The target is a DUF4907 domain-containing protein from Flavobacterium.

Target sequence: MKNQFIVVLIIVCLIGCRKEPQFSTATFQTRNGWGYTIAINKKVVIKQSIIPTVVGNQSFVTKKEALKTAAVVLRKLKRFGNPTLTKNEIDSLQITYQHE

Starting nanobody (VHH), numbered sequentially along the chain: QVQLQESGGGLVQPGGSLRLSCSASGSISNYISEGWYRQALGKQRELVANIFITGYIRYIDSVKGRFTISRDNAKNMVYLQMNSLKPEDTAVYFCNANVYRGGSHIDAQQYWGQGTQVTVSS

The two are predicted to dock like this:
């Protein structure tokens, strides 16, 4: 009797657990540094090879800086559906880049 | 290059229904998400619902079970079915699209419609 309730709960969980998407991020090496990707259900929807809002098409100097930036993008995408970074948001991350 | 145009707003009684439509002109080949935002008089614009390229849909808590977002890919249209409308749903509703153009673009691009008024009053 009680074992049937456990089996029913497992089946319901398997059916219902697929409605939330998996958001993920990864880094990749560019010619001059690092970039990041954002994926939803394993489909890459953003591939960012340069630092957003910064002139000169500069890649992130380190993997850590790319990951730190990607985390902000991911959070905004999850909460607001908006992956766009502002200049102020990039500035607050204190990313290393060449000024021109 | 994307222009968004909302339609379907109007005046309704509490408990009534409206269907908002958003048409897009131009090329939307690499969208990330599309959605609806609203702005009540004197308030900041807030998310209502969005739909991602993967088909995932998100609603704010105050509209869950009453509003339904959907997309017609063939017609390049996004819809918001609003049922059981309440006075607190009164706002200008904006269509929004987030597009990623090309691999080396430094920012995703956002597009906004001009808005359509929804008024819920007795």
């Amino acid at each position: 009797m009680k074992n049937q309730f456990i089996v029913v709960l497992i089946i319901v969980c398997l059916i219902g657990c697929r409605k939330e998407p998996q958001f993920s991020t990864a880094t990749f090496q560019t010619r001059n540094g690092w970039g990041y990707t954002i994926a939803i259900n394993k489909k890459v929807v953003i591939k960012q090879s340069i630092i957003p809002t910064v002139v000169g098409n500069q890649s992130f100097v380190t993997k850590k800086e790319a990951l730190k930036t990607a985390a902000v993008v991911l959070r905004k995408l999850k909460r607001f559906g908006n992956p766009t970074l502002t200049k102020n948001e990039i500035d607050s991350l204190q990313i290393t880049y060449q000024h021109e | 290059q994307v222009q968004l145009q909302e339609s379907g707003g109007g005046l309704v009684q509490p408990g009534g229904s409206l269907r908002l439509s958003c048409s897009a002109s131009g090329s939307i080949s690499n969208y990330i998400s599309e959605g609806w935002y609203r702005q009540a008089l004197g308030k900041q614009r807030e998310l209502v619902a969005n739909i991602f390229i993967t088909g995932y849909i998100r609603y704010i808590d105050s509209v869950k079970g009453r509003f339904t977002i959907s997309r017609d890919n063939a017609k390049n249209m996004v819809y918001l079915q609003m049922n059981s409308l309440k006075p607190e749903d009164t706002a200008v509703y904006f269509c929004n699209a987030n597009v990623y153009r090309g691999g080396s673009h430094i920012d995703a691009q956002q597009y906004w419609g001009q808005g359509t008024q929804v008024t819920v009053s007795s």

All structures here, and every gain, loss or tie in binding, are computational estimates rather than measurements.

The first candidate makes the edit N98L in the nanobody's CDR3. Predicted binding of the target remains comparable. Neither the starting design nor the candidate settles into a reliable pose, so there are no contacts to compare between the polar asparagine and the hydrophobic leucine. The starting design stays as the baseline.

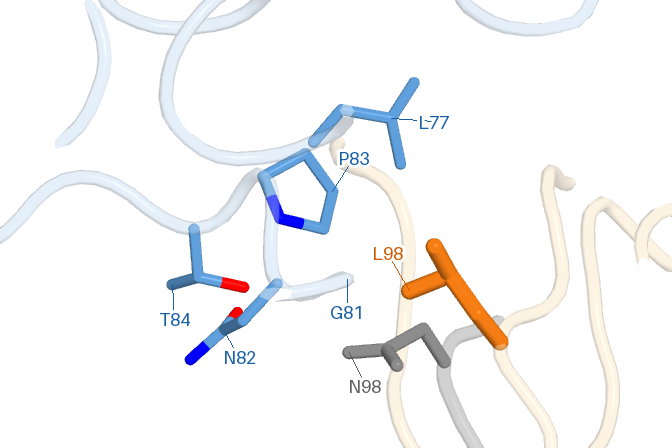
N98L near target L77 and G81 to T84, with the old side chain in gray, the new one in orange and target residues in blue. Dashes in these pictures mark polar contacts in a single prediction; some don't hold up in repeat predictions, and the text doesn't count them.

The short version for R58K/Y100L/A108E, spanning CDR2 and CDR3: worse predicted binding. The edits keep a positive charge at 58, remove an aromatic ring at 100 and add a negative charge at 108. The placement on the target is still uncertain, so contacts cannot explain the decline. The edits are dropped.

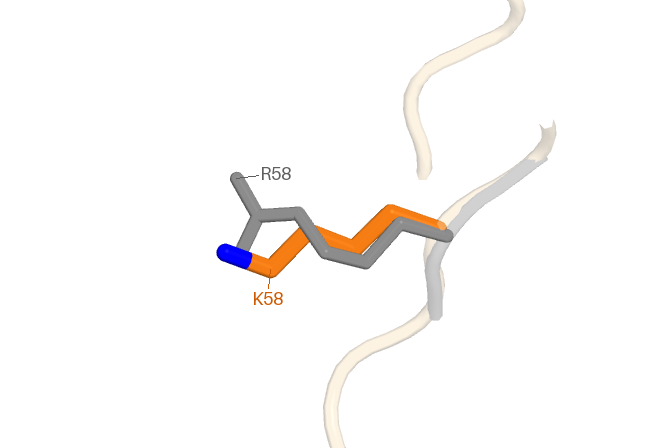
R58K, with the old binder laid onto the new pose and no target residue close enough to draw.

A108I, in CDR3, is predicted to improve binding by a large margin. A well-defined pose now emerges, with the new isoleucine resting against target I46, P83 and T84. These offer a largely nonpolar surface where a strand lies beside a loop, and a branched hydrocarbon side chain plausibly fills space that alanine's methyl group cannot. This candidate becomes the baseline.

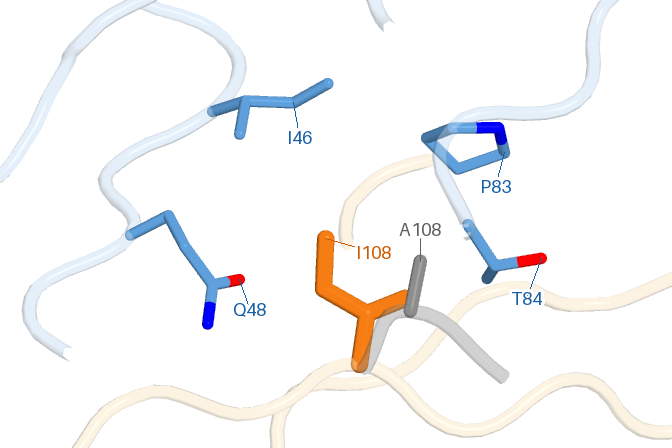
A108I with target I46, Q48, P83 and T84.

Binding of the target after T54I/R58M/Q109D is predicted to improve. In CDR2, I54 lies against target K43 and V45 as threonine did, but with a fully nonpolar side chain suited to the valine and the lysine's hydrocarbon stem. R58 hydrogen-bonds to the backbone of target L77 and K78, whereas M58 simply leans on K78, removing a positive charge from beside that lysine. Position 109, in CDR3, makes no lasting contact either way. The gain cannot be assigned to one edit, and all three carry forward.

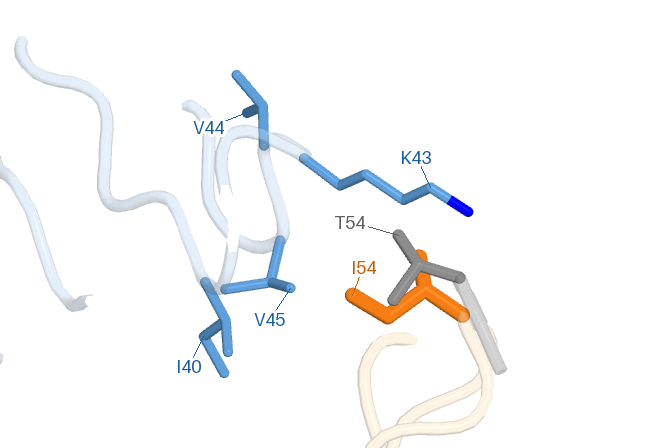
T54I with target I40, K43, V44 and V45.

The short version for F52Q/I54V/S104P: much worse predicted binding. The model can no longer place the binder reliably. In the baseline, CDR2's F52 sits on a hydrophobic patch formed by target I40, V45 and L77, which polar glutamine would cover poorly. Valine also shortens the side chain at 54, and proline may constrain CDR3 even though S104 has no stable contact. The baseline stands.

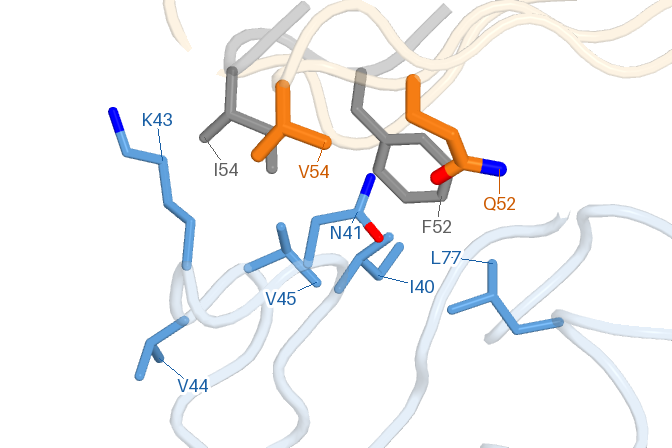
F52Q and I54V with target I40, N41, K43 to V45 and L77.

I32T/N98Q/I106K is expected to impair binding severely, and the pose becomes uncertain. In the baseline, CDR1's I32 grazes target V45 and I46, N98 rests on target P83, and CDR3's I106 lies against target I50 while its backbone hydrogen-bonds to target Q48. Putting polar or charged groups in place of both isoleucines may be costly beside these nonpolar residues, though the effects are not separated. None is kept.

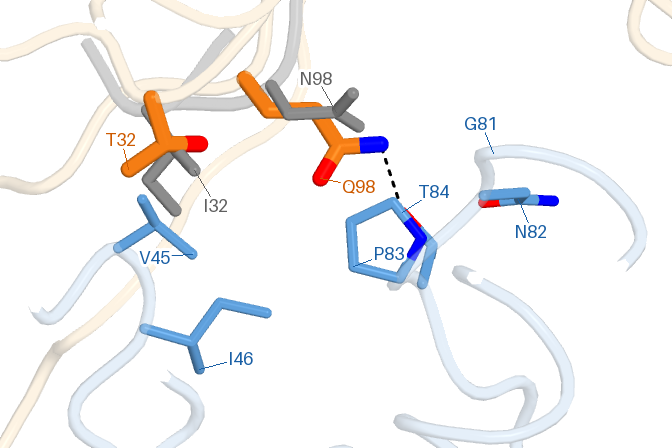
N98Q and I32T with target V45, I46 and G81 to T84.

Predicted binding after F52W/Y100L/D107E deteriorates sharply, again without a dependable pose. Tryptophan preserves aromatic character at 52 but may be too large for the spot on target I40, V45 and L77. Leucine cannot reproduce the hydrogen bond from the Y100 side chain to the backbone of target K47. D107 only brushes target Q48, I50, P52 and T53, so it has little direct contact to lose. The baseline is unchanged.

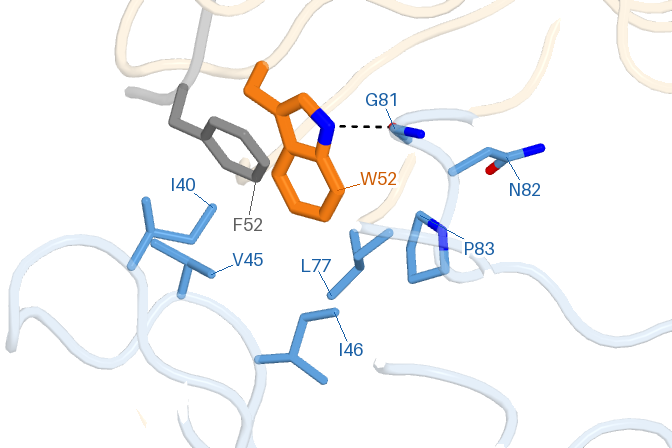
F52W with target I40, V45, I46, L77 and G81 to P83.

The short version for I108V: worse modelled binding. Valine still touches target T84 but no longer reaches I46 or P83, and the backbone-to-backbone hydrogen bond between binder H105 and target S49 disappears too. Removing just one carbon thus affects another part of CDR3, suggesting that isoleucine helps seat the loop as well as covering nonpolar surface. I108 stays.

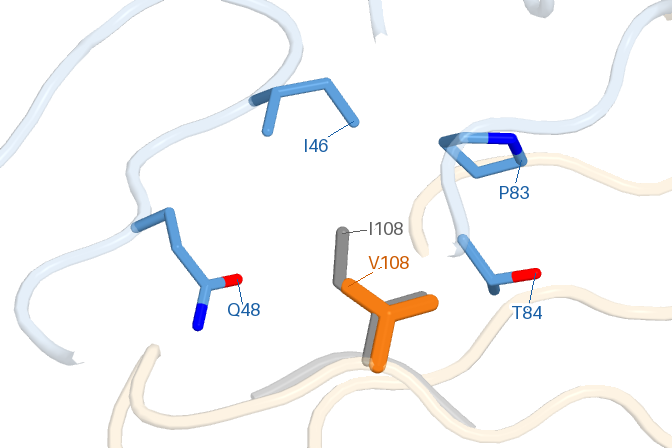
I108V with target I46, Q48, P83 and T84.

M58D/H105W/I106Y is predicted to impair binding greatly. No trustworthy pose remains. In the baseline, H105 rests on target K47 and bonds through its backbone to target S49, next to the backbone bond from I106 to target Q48. Larger rings might obstruct such a close approach of the two chains. Aspartate also gives up methionine's nonpolar contact with target K78, and any attraction to that lysine fails to rescue the set, which is discarded.

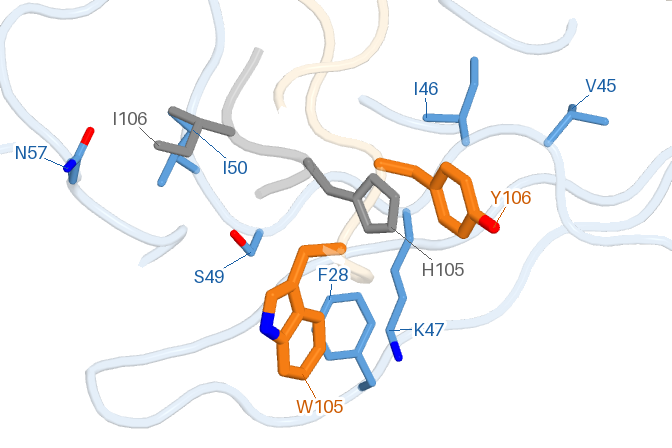
H105W and I106Y with target F28, V45 to K47, S49, I50 and N57.

Binding of the target after Y100R/I106F/I108L is expected to deteriorate markedly. The binder's position is again unresolved. The edits replace the tyrosine that bonds to target K47 with a charge like that lysine's own, put a ring where I106 meets target I50, and reshape the side chain on target I46, P83 and T84. Any of these could unseat CDR3, and the baseline is retained.

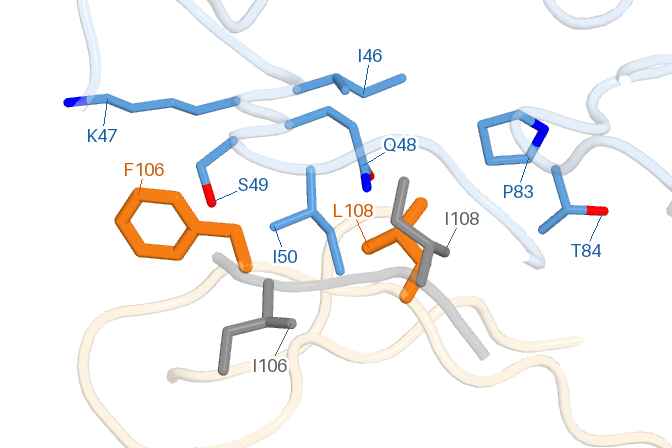
I106F and I108L, with the variant laid onto the earlier design's pose, beside target I46 to I50, P83 and T84.

The short version for Y100R/D107Q: worse predicted binding. A pose survives, but neither new side chain holds a contact with the target. The bond from position 100 to the backbone of target K47 is gone, as are the backbone bonds from binder H105 to target S49. A new bond from binder N98 to the backbone of target G81 apparently does not compensate. CDR3 seems to loosen its hold, and the pair is not adopted.

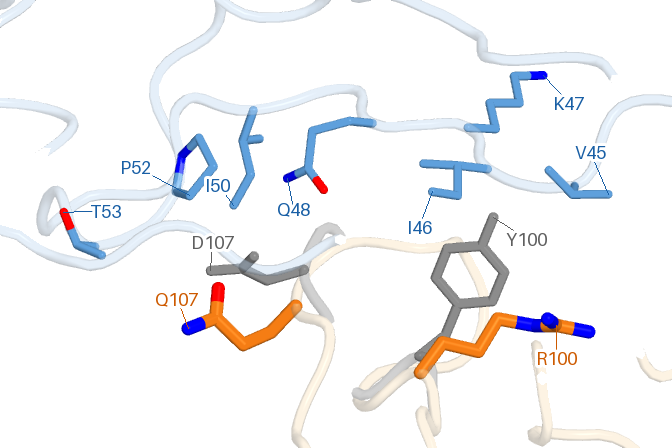
D107Q and Y100R with target V45 to Q48, I50, P52 and T53.

I106L/I108L is expected to impair binding substantially. The pose is no longer well defined, although leucine has the same size and much the same hydrophobicity as isoleucine. What differs is the branch point, which affects both side-chain shape and backbone preference. The fit against target I50, or against target I46, P83 and T84, therefore seems to need more than hydrophobic bulk. The baseline keeps both isoleucines.

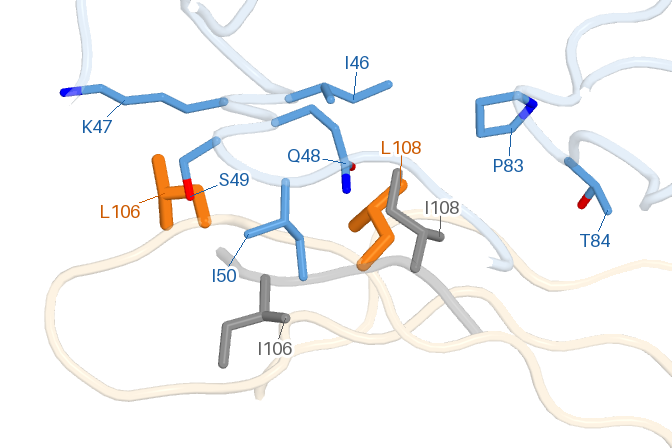
I108L and I106L with target I46 to I50, P83 and T84.

Predicted binding after H105G/I106G/D107Q improves. The glycines give up side-chain packing on target K47 and I50 but maintain backbone bonds to target S49 and Q48. Where D107 made only glancing contact, Q107 now lies against target I50 and P52 and hydrogen-bonds to the backbone of I51, T53 and V54. Binder I108 gains target Q48 and loses P83.

The same glutamine found no steady partner alongside Y100R, so its role depends on context. The glycines may provide the room or flexibility it needs, and keeping Y100 may also matter. This candidate becomes the baseline.

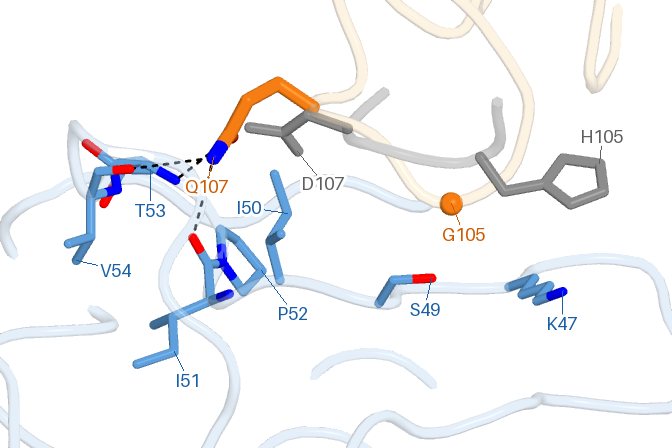
D107Q and H105G with target K47 and S49 to V54.

The short version for Y56L/Y100H/S104I: much worse modelled binding. In CDR2, L56 touches target P21 and I40 just as tyrosine did. H100 loses the bond to the backbone of target K47 and only skims I46 to Q48, while I104 contacts K47 more fully than serine. Binder G105 adds a bond to target S49, and I108 trades target Q48 for P83. The lost Y100 bond is a plausible cause, but the contacts do not explain so large a drop. The edits are set aside.

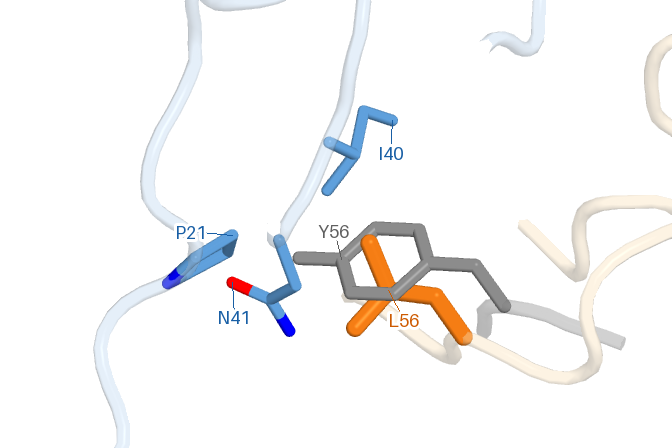
Y56L with target P21, I40 and N41.

I54N/Y56I/N98Y is predicted to make no difference to binding. N54 exchanges packing on target K43 and V45 for a hydrogen bond to the V44 backbone, while I56 leaves target P21 and covers I40, K43 and V45. Y98 extends across target N82, P83 and T84, where asparagine reached only P83, and I108 regains P83.

On the other side, binder N50 loses its bond to the backbone of target G81, binder Q110 loses target N82 and T84, and binder D61 approaches the like-charged target E20. Gains and losses may cancel, and the baseline stays.

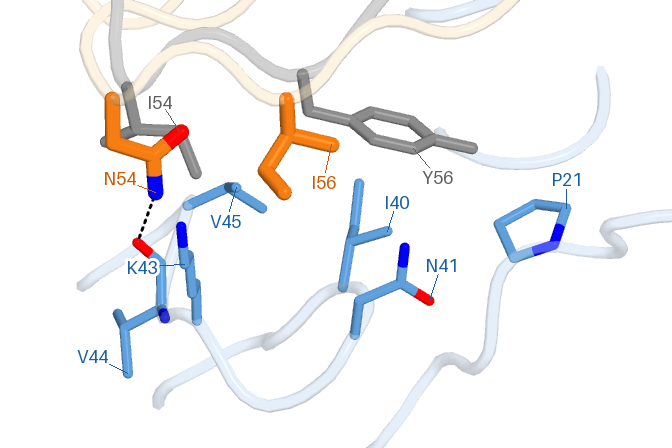
Y56I and I54N with target P21, I40, N41 and K43 to V45.

Binding of the target after Y56F/N98F is predicted to improve. F56 retains the contacts with target P21 and I40, so the tyrosine hydroxyl appears dispensable there. F98 spreads over target N82, P83 and T84, an arrangement that suits a flat ring against proline. Binder I32 now packs against target I46, and I108 against I46 and P83. As with Y98, the contacts of binder N50 and Q110 with this target loop are lost, but here I54 and a ring at 56 remain. Neither edit is tested alone, and both are kept.

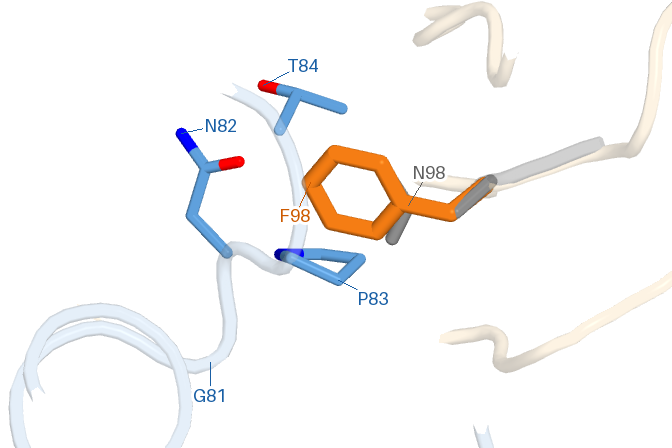
N98F with target G81 to T84.

This last candidate is the best overall, with a confidently modelled interface and far better predicted binding than the start. It carries T54I/Y56F/R58M/N98F/H105G/I106G/D107Q/A108I/Q109D.

Final sequence: QVQLQESGGGLVQPGGSLRLSCSASGSISNYISEGWYRQALGKQRELVANIFIIGFIMYIDSVKGRFTISRDNAKNMVYLQMNSLKPEDTAVYFCNAFVYRGGSGGQIDQYWGQGTQVTVSS

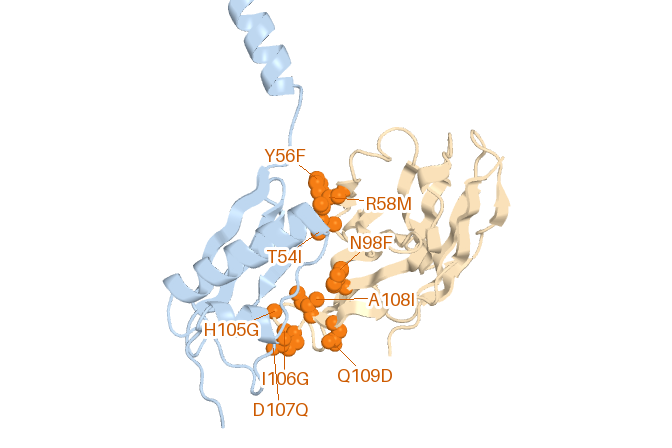
The whole final complex, with the target in pale blue, the binder in pale orange and side chains that differ from the start as orange spheres.

For this target, the predictions favor closely fitted hydrophobic side chains combined with hydrogen bonds to its backbone. The clearest preference is isoleucine at binder position 108, against target I46, Q48, P83 and T84, where both alanine and valine do worse. Beside it, F98 covers target N82 to T84 and I32 meets I46. CDR2 is favored with nonpolar residues: F52 on target I40, V45 and L77, I54 on K43 and V45, F56 on P21 and I40, and M58 on K78. The unedited framework contributes too, with binder L47 against target F80 and Y37 bonding to the backbone of F80 and G81.

Along target K47 to V54, the favored arrangement is tyrosine at binder position 100, glycines at 105 and 106 whose backbones bond to K47, Q48 and S49, and glutamine at 107 reaching the following loop. The predictions argue against shortening I108 and, less directly because those edits come in groups, against replacing F52 or Y100, using leucine at 108, or placing large rings at 105 and 106 or a charge at 106.